# Nanobody changes against a methylated-DNA-[protein]-cysteine S-methyltransferase domain

The target is a methylated-DNA-[protein]-cysteine S-methyltransferase DNA binding domain-containing protein from the Terrabacteria group.

Target sequence: MNGTFHSVYEIVARIPEGKVATYGQIAQMLGKPRGARLVGWAMRAAPEHLDLPCHRVINRLGEMAPDYVFGGAHIQRALLEGEGVTFDRHGRVNMERHRWIG

Starting nanobody, numbered sequentially: EVQLLESGGGLVQPGGSLRLSCAASGRTFSIKAMGWFRQAPGKGREFVATIEWKKDRTYYGDSVKGRFTISRDNSKNTAYLQMNSLRAEDTAVYYCAAATERRLLVFRESSYDYWGQGTQVTVSS

Predicted structure:
């Protein structure tokens, strides 16, 4: 696992219950403001034994990941709802309330 | 150690219902969640449903949401899977699974430490 991926995992592990972060936000915290794609690749490679809160990472619009990422269209939302995350009428996270400030 | 025993499988017609039970024994105080996976012939295991042991939080795979209901009776250390509106594609061996550590991603097989032997469900005319 390269050092950049490890740095992604350290940041992701810090996202608190009830909060979310965007791929771009994590890239910015790494000093790689154009690196949202790299963050996405790191998340796809994350070792399962780390039990990272991958469900707390979302796109800039507050949308859930594609179905193949979490084994079902509603699983990520259900996990976030269990942590107290709220959604608007379009199924997007209420980012004003739940975006992690770092 | 935790041991899991499934029951309630069988043959049912399309549109029918079955209720599966999974009784836990041994060090059951350590259970944090119980769930169900299934495996159709020639396929990998598919997540079906999970219930948290102390909360009323439930999770369902997309293929069963709205048709299956998971529940628990903590006094009997037993989880139940009520399967309604059964279809041929629900035919599989159903495995009960228990997690003894808190895991964030409940749909993963690796989140579960103990597994039952499986019970066959066959949906056929």
């Amino acid at each position: 696992m390269n050092g950049t991926f490890h740095s992604v995992y350290e940041i992701v592990a810090r996202i608190p219950e009830g909060k979310v972060a965007t791929y771009g936000q994590i890239a910015q915290m790494l000093g790689k403001p154009r690196g949202a794609r790299l963050v996405g690749w790191a998340m796809r490679a994350a070792p399962e034994h780390l039990d990272l809160p991958c469900h707390r990472v979302i796109n800039r619009l507050g949308e859930m990941a594609p179905d193949y990422v979490f084994g079902g269209a509603h699983i990520q939302r259900a996990l976030l709802e269990g942590e107290g995350v709220t959604f608007d009428r379009h199924g997007r996270v209420n980012m004003e309330r739940h975006r992690w400030i770092g | 150690e935790v041991q899991l025993l499934e029951s309630g499988g069988g043959l049912v017609q399309p549109g029918g219902s079955l209720r599966l039970s999974c009784a836990a024994s041994g060090r059951t105080f350590s259970i944090k969640a119980m769930g169900w996976f299934r495996q159709a012939p020639g396929k990998g295991r598919e997540f079906v449903a999970t219930i948290e042991w102390k909360k009323d939080r439930t999770y369902y795979g997309d293929s069963v949401k709205g048709r299956f209901t998971i529940s628990r009776d903590n006094s009997k250390n037993t989880a139940y899977l009520q399967m309604n509106s059964l279809r041929a594609e629900d035919t599989a061996v159903y495995y009960c699974a228990a997690a003894t550590e808190r895991r964030l991603l409940v749909f993963r097989e690796s989140s579960y430490d103990y597994w039952g032997q499986g019970t066959q469900v066959t949906v056929s005319s």

All structures and binding effects described here are computed, not measured.

## Round 1: Arg57→Tyr + Phe107→Tyr

The binder's Arg57 (CDR2) rests against target Gly82, and its Phe107 (CDR3) against target Phe70 and Ile75. Predicted binding is far weaker with both tyrosines, so the starting design stays. The variant has no reliable pose. A hydroxyl may suit the hydrophobic site at 107 poorly, but either change could be responsible.

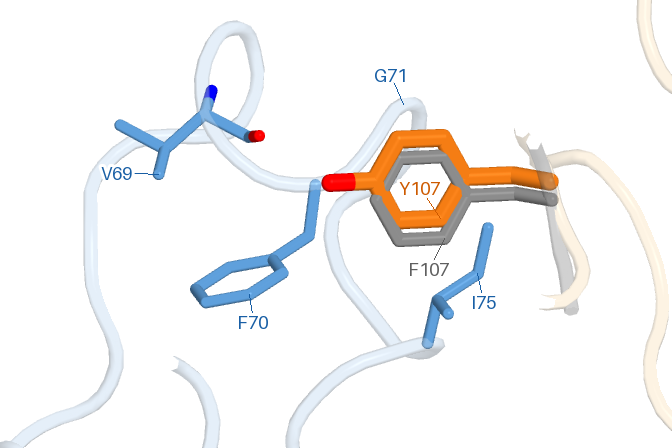
Phe107→Tyr overlaid on the earlier pose, with the old side chain gray, the new one orange and target Val69, Phe70, Gly71 and Ile75 blue. These views use one predicted model apiece and draw its polar contacts as dashes; the text counts only contacts that most of the models share.

## Round 2: Phe107→Leu + Ser110→His

Phe107 contacts target Phe70 and Ile75, while Ser110 (CDR3) hydrogen-bonds to target Glu48. The calculation strongly disfavors this pair, which is dropped. No binding mode is clear. Leucine may cover too little surface, or histidine may crowd Glu48.

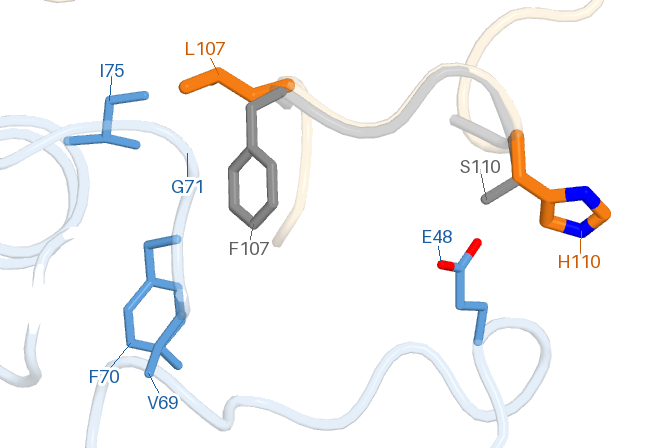
Phe107→Leu + Ser110→His overlaid on the earlier pose, near target Glu48, Phe70 and Ile75.

## Round 3: Glu101→Lys + Leu104→Asn

In CDR3, Glu101 has no stable partner. Leu104 lies against target Asp51, Pro53 and His55, with its backbone hydrogen-bonded to Asp51. The pair is predicted to boost binding and becomes the best design so far.

Asn104 retains those contacts, reaches Leu52, and adds hydrogen bonds to Asp51's backbone and side chain. Its amide probably complements this loop better than a hydrocarbon does. Lys101 remains unpaired, though its charge could contribute.

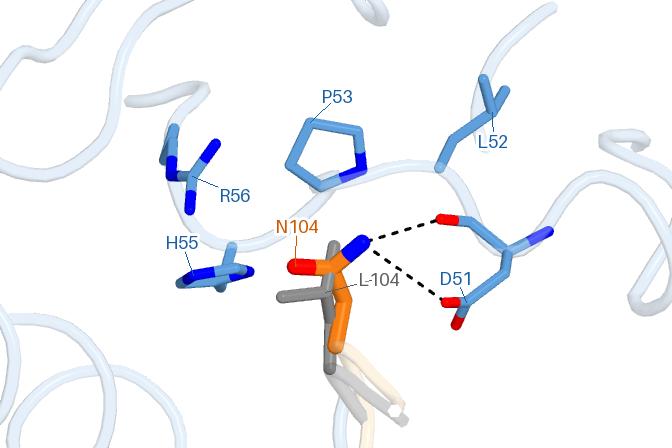
Leu104→Asn beside target Asp51, Leu52, Pro53 and His55.

## Round 4: Asn104→Ile

Asn104 hydrogen-bonds to target Asp51 and touches Leu52, Pro53 and His55. Isoleucine ranks lower, so asparagine stays.

Ile104 keeps the backbone bond but loses the side-chain bonds and the contacts with Leu52 and His55. Binder Leu105 gains a backbone bond to Asp51, while binder Tyr60 loses one to target His74. The amide appears to matter.

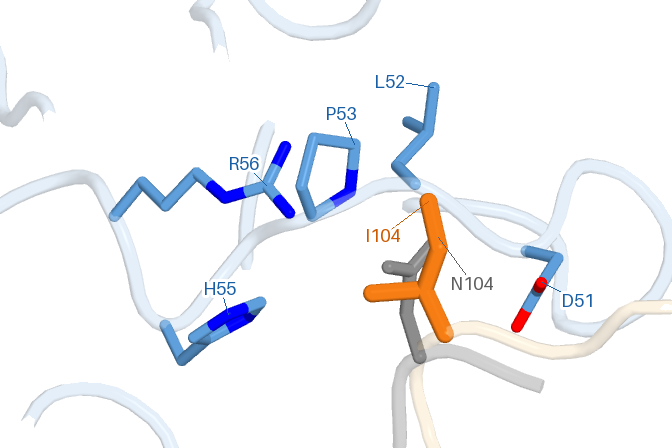
Asn104→Ile beside target Asp51, Leu52, Pro53 and His55.

## Round 5: Asn104→Gln + Leu105→Phe

Asn104 engages the target's Asp51 loop, and neighboring Leu105 touches target His55 and Phe70. Enlarging both greatly diminishes predicted binding, and neither change is kept. The complex cannot be modelled confidently. A longer amide could overshoot Asp51, or the ring could be too bulky.

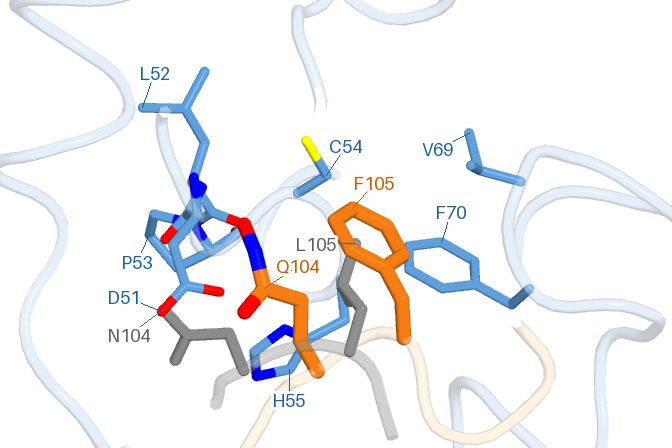
Asn104→Gln + Leu105→Phe near target Asp51, His55 and Phe70.

## Round 6: Tyr59→Phe + Leu105→Ile

Tyr59 (CDR2) covers target Ala78 and Leu79, and Leu105 meets His55 and Phe70. The variant ranks lower than the best design so far and is set aside.

Phe59 preserves the tyrosine's contacts, but Ile105 only grazes Asp51, Leu52, His55, Phe70 and Leu79. Looser packing by the β-branched side chain may be the cost, despite a new salt bridge between binder Arg102 and target Glu17. An effect of the missing hydroxyl cannot be excluded.

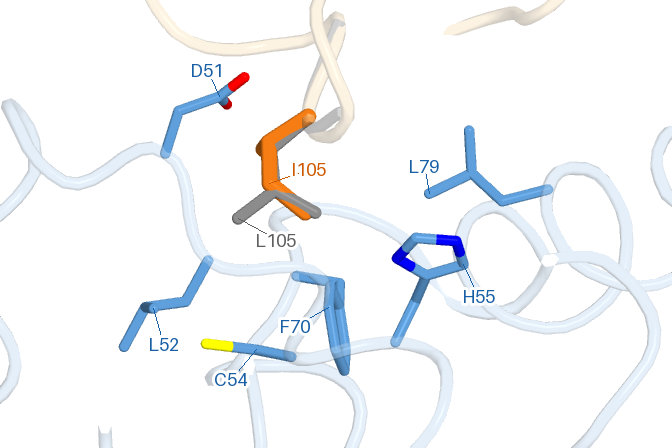
Leu105→Ile near target Asp51, His55, Phe70 and Leu79.

## Round 7: Phe107→Tyr + Ser110→Gln

Phe107 sits on target Phe70 and Ile75, and Ser110 bonds to Glu48. Predicted binding is much weaker, and the pair is discarded.

Both replacements keep these contacts, Tyr107 also reaches Leu79, and binder Asp62 no longer lies near the like-charged target Asp67. The contacts therefore do not explain the decline. Burying a hydroxyl at 107 is a possible cost, consistent with round 1.

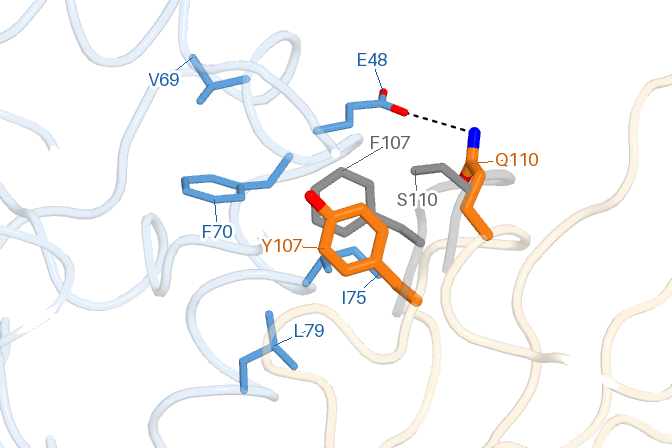
Phe107→Tyr + Ser110→Gln near target Glu48, Phe70, Ile75 and Leu79.

## Round 8: Asn104→Gly

Asn104 contacts the target's Asp51–Pro53 segment and His55. Glycine is heavily disfavored by the calculation and is not adopted. The pose becomes uncertain. Removing the side chain probably sacrifices packing as well as hydrogen bonds and may loosen CDR3, which would explain why glycine fares worse than isoleucine.

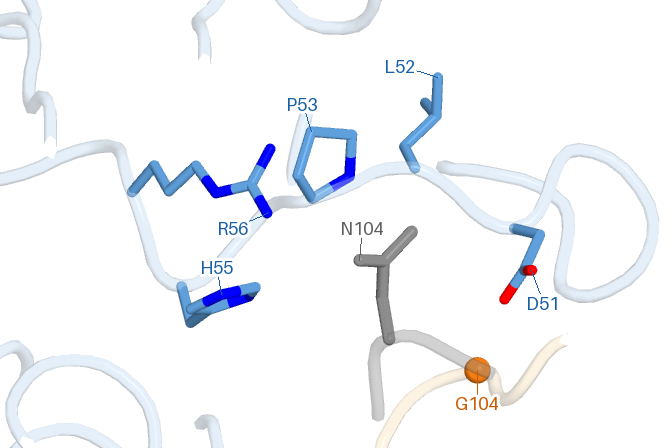
Asn104→Gly beside target Asp51, Leu52, Pro53 and His55.

## Round 9: Leu105→Gln + Val106→Ile

Leu105 rests on target His55 and Phe70, while Val106 (CDR3) brushes Leu79. Predicted binding is stronger, and both changes are carried forward.

Gln105 trades that packing for hydrogen bonds, from its backbone to Asp51 and from its side chain to Leu52's backbone. Ile106 lightly touches Ile75 and Leu79. Binder Phe107 now reaches target Gly71, although Asn104 loses its bond to Asp51's side chain. Better pairing with the loop's backbone plausibly helps, but neither change is tested alone.

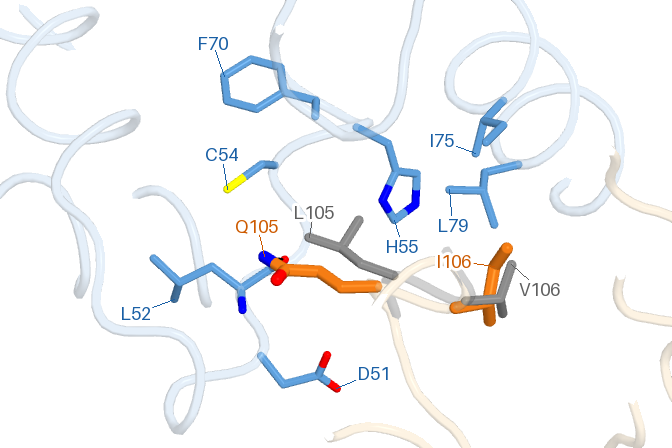
Leu105→Gln + Val106→Ile near target Asp51, Leu52, Ile75 and Leu79.

## Round 10: Arg102→Asn + Arg108→Asn

In CDR3, Arg102 skims target Asp51, and Arg108 forms a salt bridge with target Glu48. The double change ranks far lower, so both arginines stay.

Asn102 still skims Asp51. Asn108 touches Glu48 without the salt bridge, and Phe107 loses contact with Gly71. Removing positive charge beside these acidic residues is the likely cause, though each position's share is unknown.

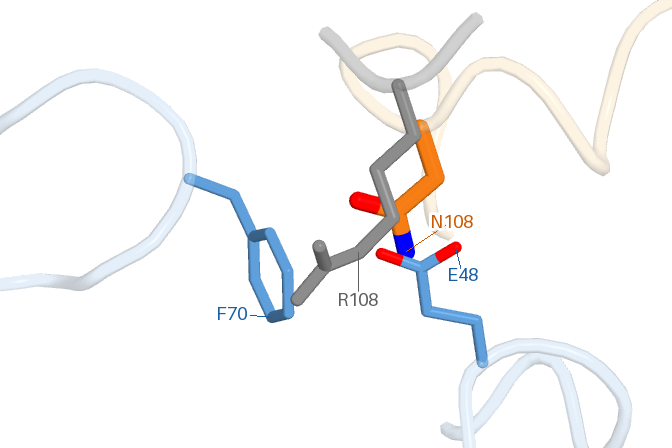
Arg108→Asn near target Glu48 and Phe70.

## Round 11: Arg103→Trp

Arg103 (CDR3) lies against target Asp51. Tryptophan is predicted to diminish binding sharply and is rejected.

The indole makes only marginal contact with Asp51, and binder Tyr60 and Asp62 lose their interactions with target His74. A bulky neutral ring probably suits the carboxylate less well than a flexible cation, and may shift the binder.

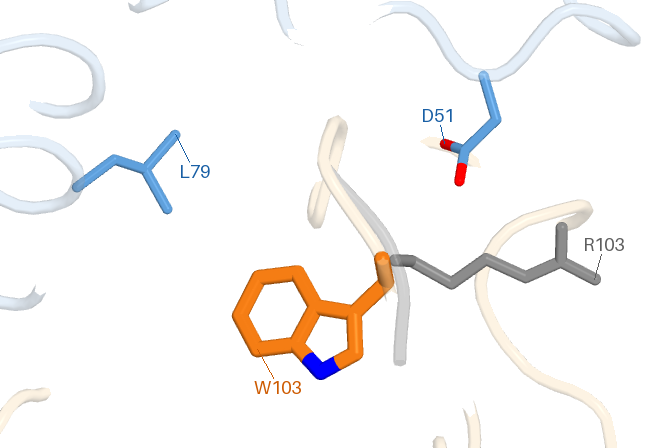
Arg103→Trp near target Asp51 and Leu79.

## Round 12: Asn104→Gly + Phe107→Leu

Asn104 holds the target's Asp51 loop, and Phe107 spans Phe70, Gly71 and Ile75. The calculation strongly disfavors the variant, leaving the best design so far unchanged. No dependable pose emerges. Glycine alone has a similar effect in round 8, so this says little about leucine.

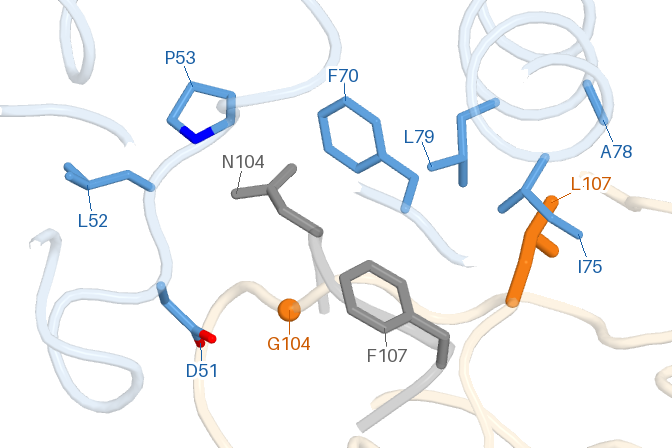
Asn104→Gly + Phe107→Leu near target Asp51, Pro53, Phe70 and Ile75.

## Round 13: Tyr59→Arg + Asn104→Asp

Tyr59 lies over target Ala78 and Leu79, and Asn104 bonds to Asp51. With both positions charged, predicted binding is far weaker, and the changes are dropped.

The binder's placement is unresolved. Aspartate lacks asparagine's side-chain hydrogen-bond donor and could repel Asp51, while arginine may fit the nonpolar helix surface poorly. Either could account for the result.

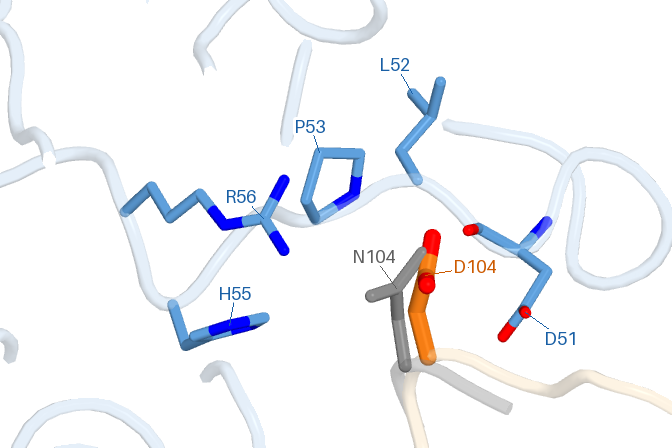
Asn104→Asp overlaid on the earlier pose, beside target Asp51, Leu52, Pro53 and His55.

## Round 14: Glu52→Arg

The binder's Glu52 (CDR2) has no persistent contact with the target. Arginine ranks higher and joins the best design so far.

Arg52 only brushes target Leu79. Meanwhile, binder Arg102 comes near the like-charged target Arg56, and Tyr60 loses its backbone bond to His74. These contacts do not explain the gain, which might reflect longer-range attraction to the target's acidic residues.

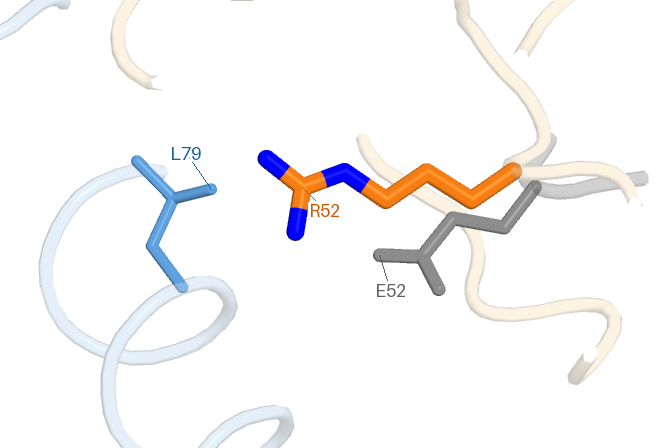
Glu52→Arg near target Leu79.

## Round 15: Phe29→Ser + Trp53→Asp

Neither Phe29 (CDR1) nor Trp53 (CDR2) touches the target consistently. Predicted binding is essentially unchanged, and the pair is not retained. Both replacements also lack stable contacts, which probably explains the tolerance. Binder Arg102 no longer approaches target Arg56, without evident benefit.

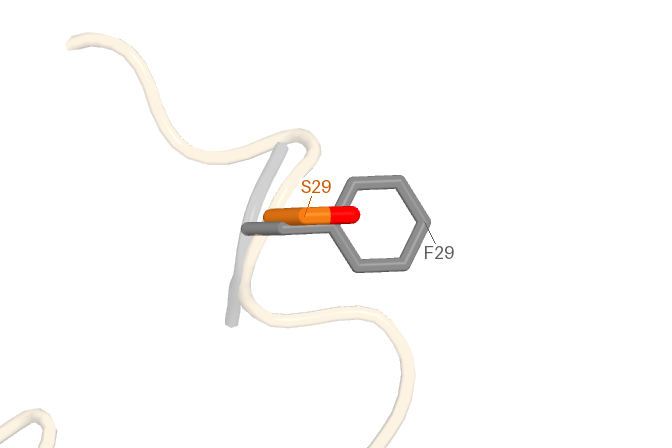
Phe29→Ser, with no target residue close enough to draw.

## Round 16: Phe29→Ser + Glu109→Pro

Phe29 and Glu109 (CDR3) both lack a lasting target partner. The variant ranks about level with the best design so far, which stays. Neither Ser29 nor Pro109 gains a stable contact, and the loop apparently accommodates proline between Arg108 and Ser110.

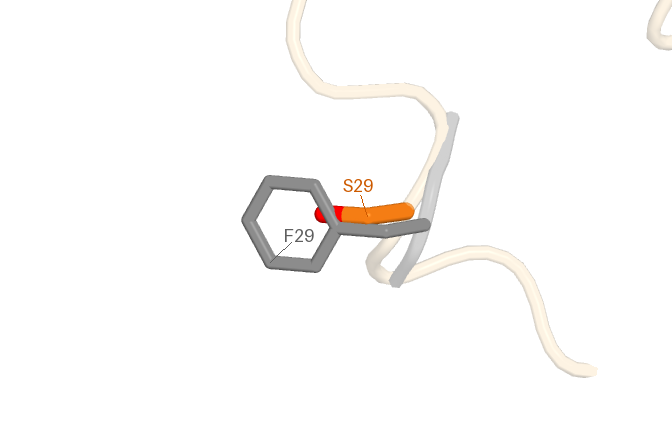
Phe29→Ser, with no target residue within drawing range.

## Final design: Glu52→Arg + Glu101→Lys + Leu104→Asn + Leu105→Gln + Val106→Ile

The best design overall comes from round 14. Its predicted binding is far stronger than that of the starting nanobody, and its interface is modelled with confidence.

Final sequence: EVQLLESGGGLVQPGGSLRLSCAASGRTFSIKAMGWFRQAPGKGREFVATIRWKKDRTYYGDSVKGRFTISRDNSKNTAYLQMNSLRAEDTAVYYCAAATKRRNQIFRESSYDYWGQGTQVTVSS

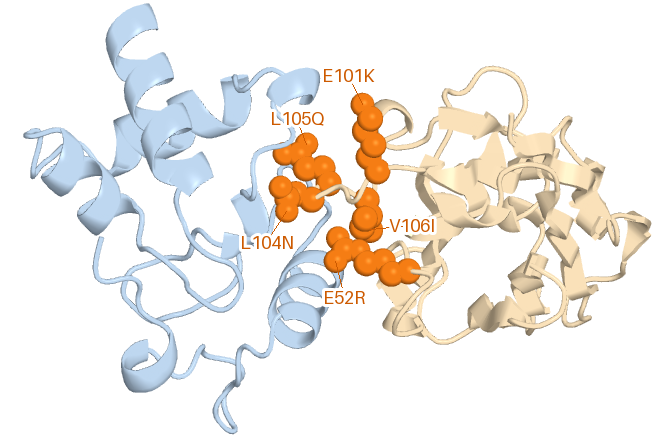
The final complex, with the target pale blue, the binder pale orange and side chains that differ from the start as orange spheres.

## What the predictions favor for this target

At the target's Asp51–Pro53 loop, the predictions favor amides that hydrogen-bond to the backbone. Binder Asn104 has the clearest support, outranking isoleucine and glycine in single changes. Gln105 extends this bonding, although its benefit is seen only together with Ile106.

Around the target's acidic residues, they favor positive charge: binder Arg108 with Glu48, Arg103 against Asp51, and Arg102 with Glu17. The small, polar Ser110 also bonds to Glu48. Replacing binder Glu52 with arginine is favored too, despite little direct contact.

On the nonpolar surface, the favored design uses aromatic rings: binder Phe107 on target Phe70, Gly71 and Ile75, Tyr59 on Ala78 and Leu79, and framework Phe47 on Ile75. Binder Arg57 and Lys65 add contacts with Gly82 and His74, respectively.

The predictions argue most directly against isoleucine or glycine at binder position 104 and tryptophan at 103. Replacing Tyr59 or Phe107, enlarging Ser110 and neutralizing Arg102 and Arg108 are also disfavored, though only in paired changes. Positions 29, 53 and 109 tolerate the replacements tried, with no predicted gain.